The binder covered a largely helical face of a HEAT repeat domain-containing protein from Halobacteria, where a hydrophobic patch lies among acidic side chains and a few arginines.

Target sequence, possibly one domain of the protein: MSSRTPEECIELALDESATESEREDAIHELEMANECDELDALVRRESLSDGLRQRALQALATPQCDTMLRRLAGEESLEPSLRQEAESILHERDDQ

Starting minibinder, 63 residues: SLSKEEKAEFIAEIKINRALRDAIYELLKKGGSYTDEQLIERFGPIPPYVIANARAKAERAAA

Predicted complex (target, then binder):
Amino acid sequence: MSSRTPEECIELALDESATESEREDAIHELEMANECDELDALVRRESLSDGLRQRALQALATPQCDTMLRRLAGEESLEPSLRQEAESILHERDDQ
Amino acid sequence: SLSKEEKAEFIAEIKINRALRDAIYELLKKGGSYTDEQLIERFGPIPPYVIANARAKAERAAA
């Protein structure tokens, strides 16, 4: 079984006819592949649901995507709730 | 929720931004030093995160 391309993962994550489990799996595949760029794009897209954007933000909590997550935490154009969540993720990791 | 047109636009944007990131990465890999403004002048409008991601990729490849 071939893994999905990053574009296919994005398409599935956005597909409202797909189950929540399938959409979550698509985000997980991006996370496992360290596709930081695609996850960042999902977080920054204001027209996407808050849940999807939050899930993508959580998926950036890997060592590979650390620089991206720190940039999002300081991004003035990002909604305060998402910035605060990014800060919380980083704070949890830095305190360990 | 996104309309069909909005989804297609976002996916197309993702493809374009991946191509830009890869092109910037290849340029940086050759060892050039470029400001964000120089990259935008060369490639046209680029989202700032795309430039940052290309730089991070180049840094990881150099390590």

All structures and changes in binding were predicted by computation, and none was confirmed by measurement. Each trial was made from, and compared with, the best design up to that point, called the working design.

## Trial 1: Phe10Asn + Arg21Leu

Against the target, Phe10Asn + Arg21Leu made for a worse predicted binder. In the binder's first helix, Phe10 had rested on target Ile10, Leu14, Ala41, Leu42, Arg45 and Leu48, while Arg21 formed a salt bridge with target Asp37. The variant could not be placed reliably. Losing either hydrophobic cover or a charge pair could account for this.

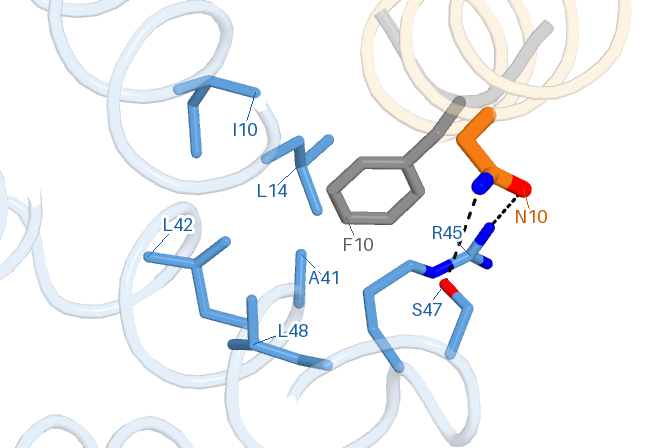
Phe10Asn, with the old side chain gray, the new one orange and target residues blue, including Ile10, Leu14 and Leu42. Only one of the repeated predictions is pictured each time, with dashes for its possible hydrogen bonds; some don't hold up in repeat predictions, and the text doesn't count them.

## Trial 2: Phe10Tyr + Arg18His

Carrying Phe10Tyr + Arg18His, the binder was impaired in predicted binding, so the starting design was retained. Binder Arg18, also in the first helix, had made salt bridges with target Glu7 and Glu38. Histidine is shorter and mostly neutral, and tyrosine brings a hydroxyl to the hydrophobic patch. Either may have hurt, but no dependable complex emerged to inspect.

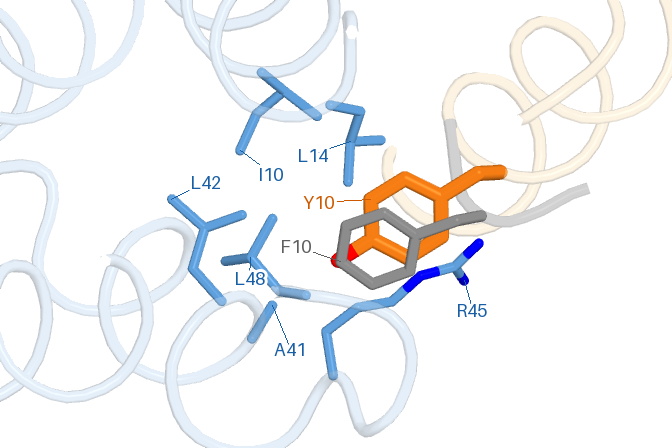
Phe10Tyr beside target Ile10, Leu14, Ala41, Leu42, Arg45 and Leu48.

## Trial 3: Asn53Glu

For Asn53Glu, the computed verdict was strongly stabilizing for binding, and the variant became the working design. In the binder's third helix, Asn53 had hydrogen-bonded to target Asp37 and Arg71 and touched Met68. Glutamate lay against target Arg71, but also near the like charges of Asp37 and Asp40, so its contacts do not explain the gain.

Elsewhere, binder Ser1 gained a backbone hydrogen bond to target Glu16, and binder Leu2 moved from target Ser47 and Leu48 to Leu14 and Arg45. Binder Lys7 lost its hydrogen bond to the backbone of target Leu14.

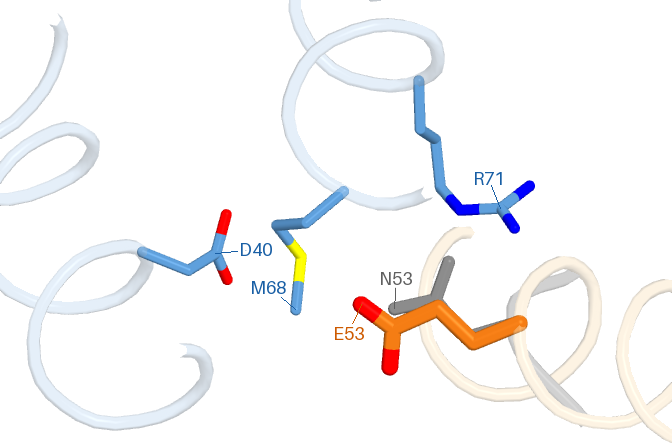
Asn53Glu near target Asp40, Met68 and Arg71, with the old binder overlaid on the new pose.

## Trial 4: Ile14Val + Arg21Tyr

Grafting Ile14Val + Arg21Tyr onto the working design greatly loosened its modelled grip. From the binder's first helix, Ile14 had contacted target Ile10, Asp37, Glu38 and Ala41, and Arg21 had paired with target Asp37. The variant's placement was uncertain, and the effects of a smaller side chain and a lost charge could not be separated.

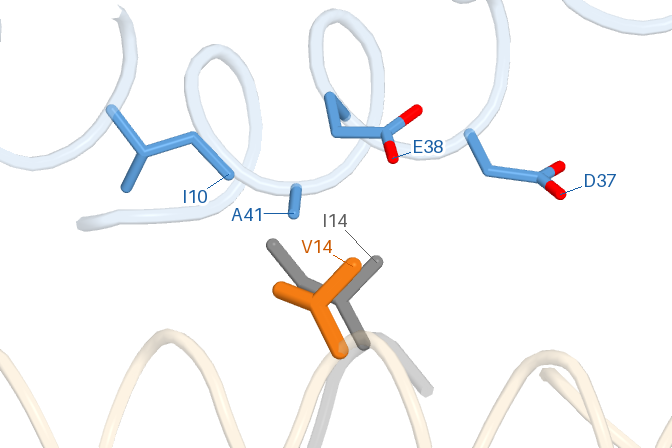
Ile14Val beside target Ile10, Asp37, Glu38 and Ala41.

## Trial 5: Arg60Glu

When it came to Arg60Glu, predicted binding got better, and the mutation was kept. In the binder's third helix, arginine had only grazed target Thr67, whereas glutamate hydrogen-bonded to it. A carboxylate is a good acceptor for a threonine hydroxyl, which may explain the gain. Binder Arg18 also settled against target Asp37.

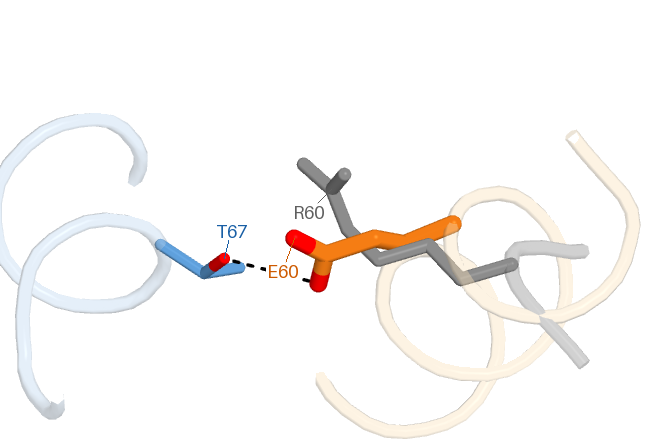
Arg60Glu next to target Thr67.

## Trial 6: Leu2Ile

With Leu2Ile made, the binder was expected to bind better, and this mutation was carried forward too. In the binder's N-terminal loop, leucine had touched target Leu14 and Arg45, while isoleucine retained only Leu14. Binder Ser1 also stopped packing against target Glu16. These losses offer no clear reason for the improvement.

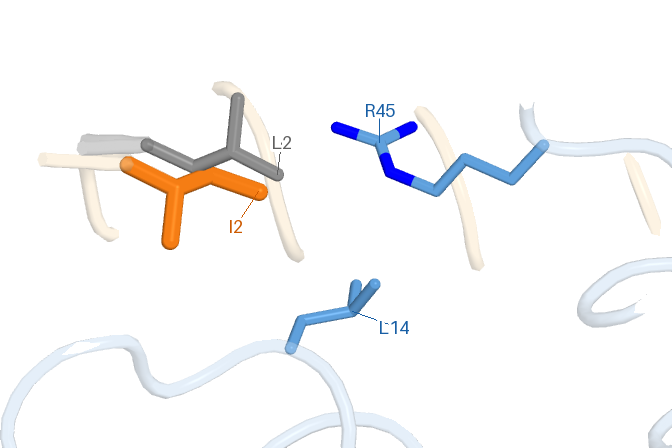
Leu2Ile with target Leu14 and Arg45.

## Trial 7: Arg18Leu

Arg18Leu made for a far worse predicted binder. Binder Arg18 had lain against target Asp37 and formed salt bridges with it and Glu38. With leucine, no trustworthy bound arrangement was found, suggesting that this acidic spot needs a long, positively charged partner.

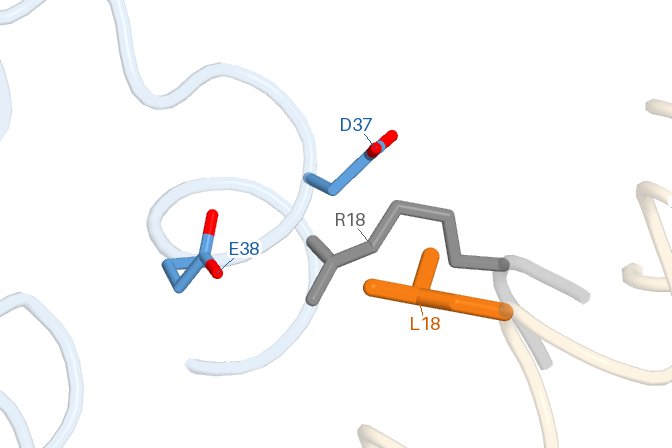
Arg18Leu beside target Asp37 and Glu38.

## Trial 8: Phe10Glu

Carrying Phe10Glu, the binder was severely impaired in computed binding. The binder's aromatic ring had covered target Ile10, Leu14, Ala41, Leu42 and Arg45, and the variant had no well-defined position on the target. Burying a carboxylate on this mostly nonpolar patch would probably be costly, even with target Arg45 nearby.

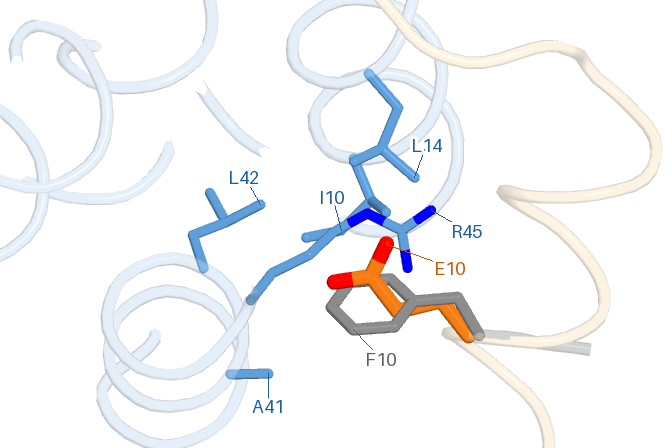
Phe10Glu, overlaid on the earlier design's pose, among target Ile10, Leu14, Ala41, Leu42 and Arg45.

## Trial 9: Ile14Val

The predicted verdict on Ile14Val alone was destabilizing for binding. Valine still touched target Asp37 and Glu38 but no longer reached Ile10 or Ala41. Isoleucine's extra carbon apparently connected this binder position to the hydrophobic patch.

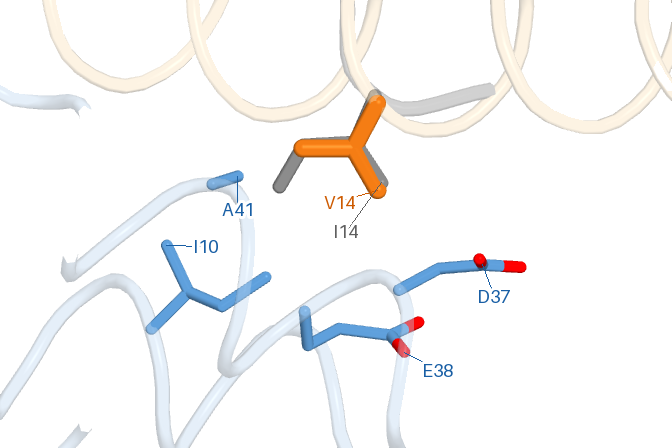
Ile14Val with target Ile10, Asp37, Glu38 and Ala41.

## Trial 10: Ser1His + Phe10Val

Adding Ser1His + Phe10Val to the working design loosened its predicted grip by a wide margin. Binder Val10 kept target Ile10, Leu14 and Arg45 but lost Ala41 and Leu42, and binder Arg18 no longer rested on target Asp37.

The binder's loop, in contrast, gained contacts: His1 and Ile2 each added packing and hydrogen bonding with target Glu16, and Ile2 reached target Ser47. The missing ring therefore seems the likelier cause, though neither mutation was tried alone.

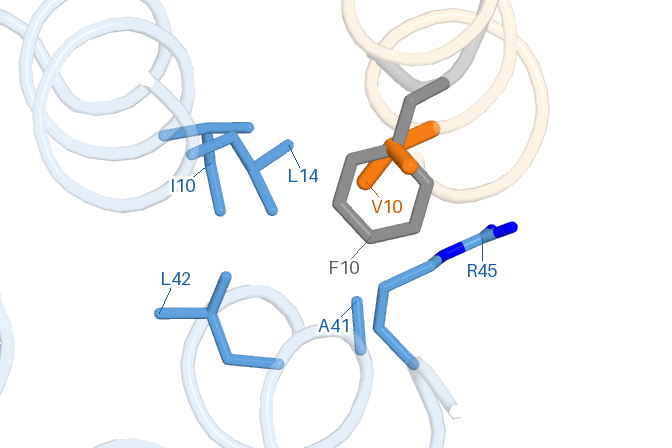
Phe10Val among target Ile10, Leu14, Ala41, Leu42 and Arg45.

## Trial 11: Phe10Gly

As for Phe10Gly, modelled binding got much worse. Glycine left no side chain to cover the target patch around Ile10, Leu14 and Leu42, and the complex could not be modelled with confidence. Its flexibility may also have weakened the binder's first helix.

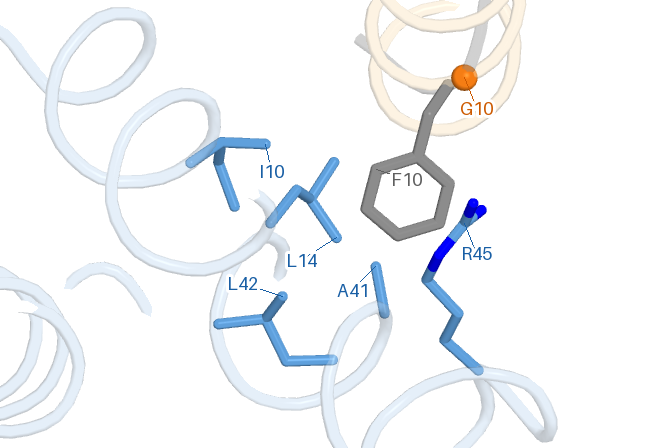
Phe10Gly, superimposed on the earlier design's pose, with target Ile10, Leu14, Ala41, Leu42 and Arg45.

## Trial 12: Tyr49His + Glu53Asn

Once Tyr49His + Glu53Asn was made, the binder was predicted to bind better, and both mutations entered the working design. In the binder's third helix, His49 kept tyrosine's contact with target Arg44 but lost its backbone hydrogen bond to target Arg71. The restored Asn53 stayed against target Met68, hydrogen-bonded to Arg71 and removed the like charge near Asp37. Binder Ala56 also came to rest on target Arg71.

Relief of repulsion is a tempting explanation, but glutamate had been strongly favored over asparagine in trial 3. The histidine or the changed background may have mattered, and neither mutation can take the credit alone.

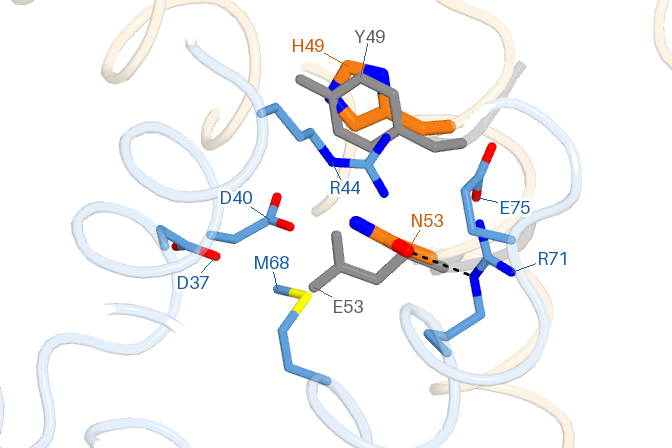
Tyr49His + Glu53Asn with target Asp37, Asp40, Arg44, Met68, Arg71 and Glu75.

## Trial 13: Phe10Leu

Against the target, Phe10Leu made for a much poorer predicted binder. Leucine reached only target Leu14, giving up Ile10, Ala41, Leu42 and Arg45. Target Arg71 also lost its hydrogen bond with binder Asn53 and its contact with binder Ala56. Hydrophobicity alone seemed insufficient without the breadth of the phenyl ring.

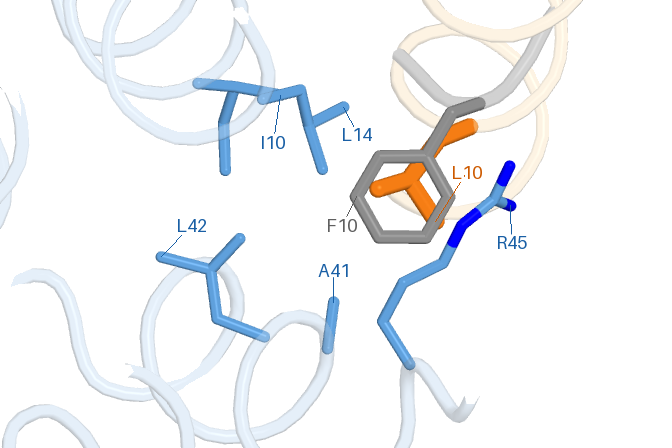
Phe10Leu beside target Ile10, Leu14, Ala41, Leu42 and Arg45.

## Trial 14: Arg21Tyr

Carrying Arg21Tyr, the binder fell far behind the working design in predicted binding. The salt bridge to target Asp37 disappeared, and tyrosine found no lasting contact in its place. Binder Arg18 also lost its bridge to target Glu38, so the neighboring arginines may work together on this acidic stretch.

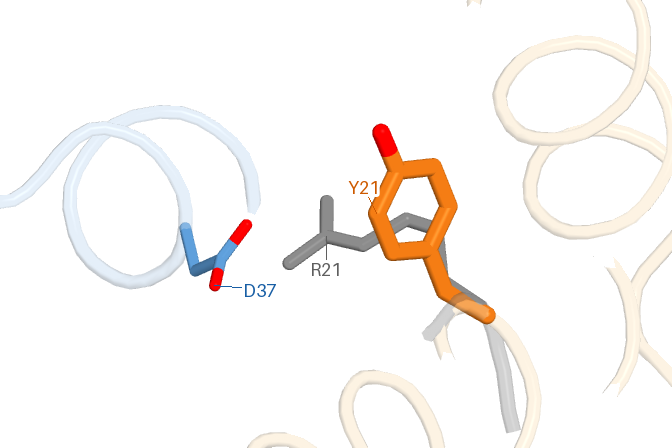
Arg21Tyr next to target Asp37.

## Trial 15: His49Trp

For His49Trp, the computed verdict was destabilizing for binding. Tryptophan leaned on target Arg44 as histidine had, and binder Glu60 gained packing against target Thr67. The contacts leave the decline unexplained, although the larger ring may have been harder to accommodate.

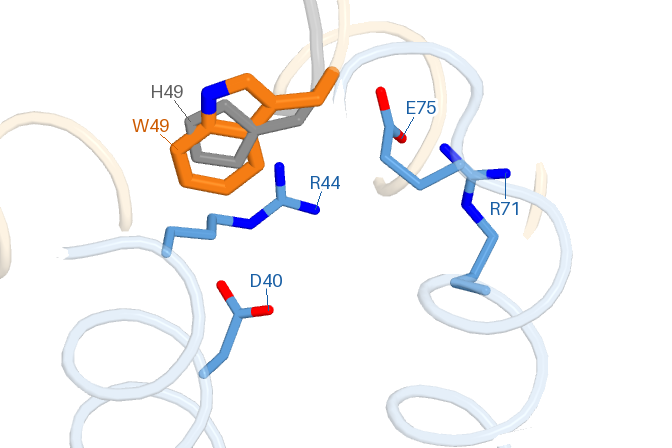
His49Trp near target Asp40, Arg44, Arg71 and Glu75.

## Trial 16: Glu60Tyr

Grafting Glu60Tyr onto the working design loosened its predicted grip. Tyrosine merely brushed target Thr67, as arginine once had, and the hydrogen bond was gone. This supported the inference that the bond gave glutamate its advantage.

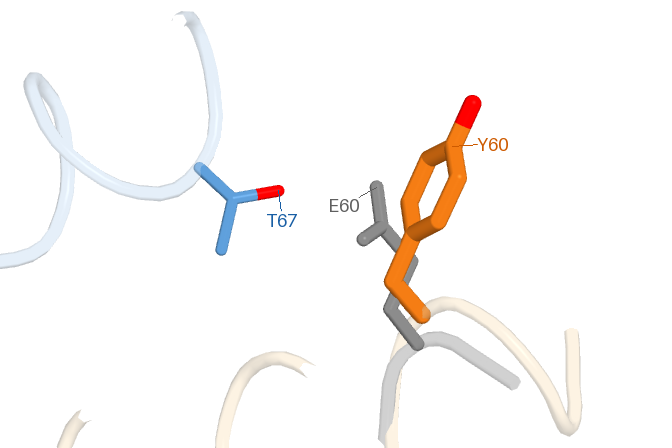
Glu60Tyr beside target Thr67.

## The final design

The best design overall came from trial 12 and was predicted to bind far better than the start. It carried Leu2Ile + Tyr49His + Arg60Glu, with binder position 53 back at asparagine, and its interface was modelled with confidence.

Final sequence: SISKEEKAEFIAEIKINRALRDAIYELLKKGGSYTDEQLIERFGPIPPHVIANARAKAEEAAA

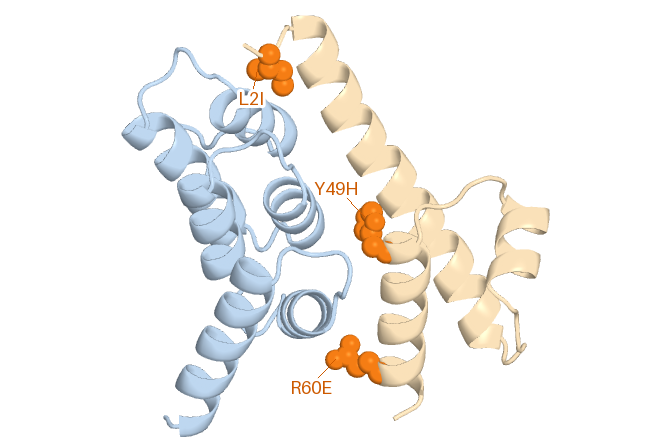
The whole final complex, with the target pale blue, the binder pale orange and side chains that differ from the start as orange spheres.

## What the target wants

The predictions favor a first helix that matches both the hydrophobic patch and its acidic border. Binder Phe10 spanned target Ile10, Leu14, Ala41, Leu42 and Arg45, and every variant replacing it fared worse, though some carried a second mutation. Beside it, binder position 14 preferred isoleucine to valine. Binder Arg18 and Arg21 supplied positive charge to the target's Asp37 and Glu38 stretch.

Elsewhere on the binder, the predictions favor isoleucine at position 2, against target Leu14, and glutamate at position 60, hydrogen-bonded to target Thr67. Binder His49 and Asn53, facing target Arg44, Met68 and Arg71, are supported as a pair, with the preference at position 53 unresolved. The predictions argue against tryptophan at binder position 49, arginine or tyrosine at 60 and, most strongly, giving up the Phe10 ring or the charge of Arg18 or Arg21.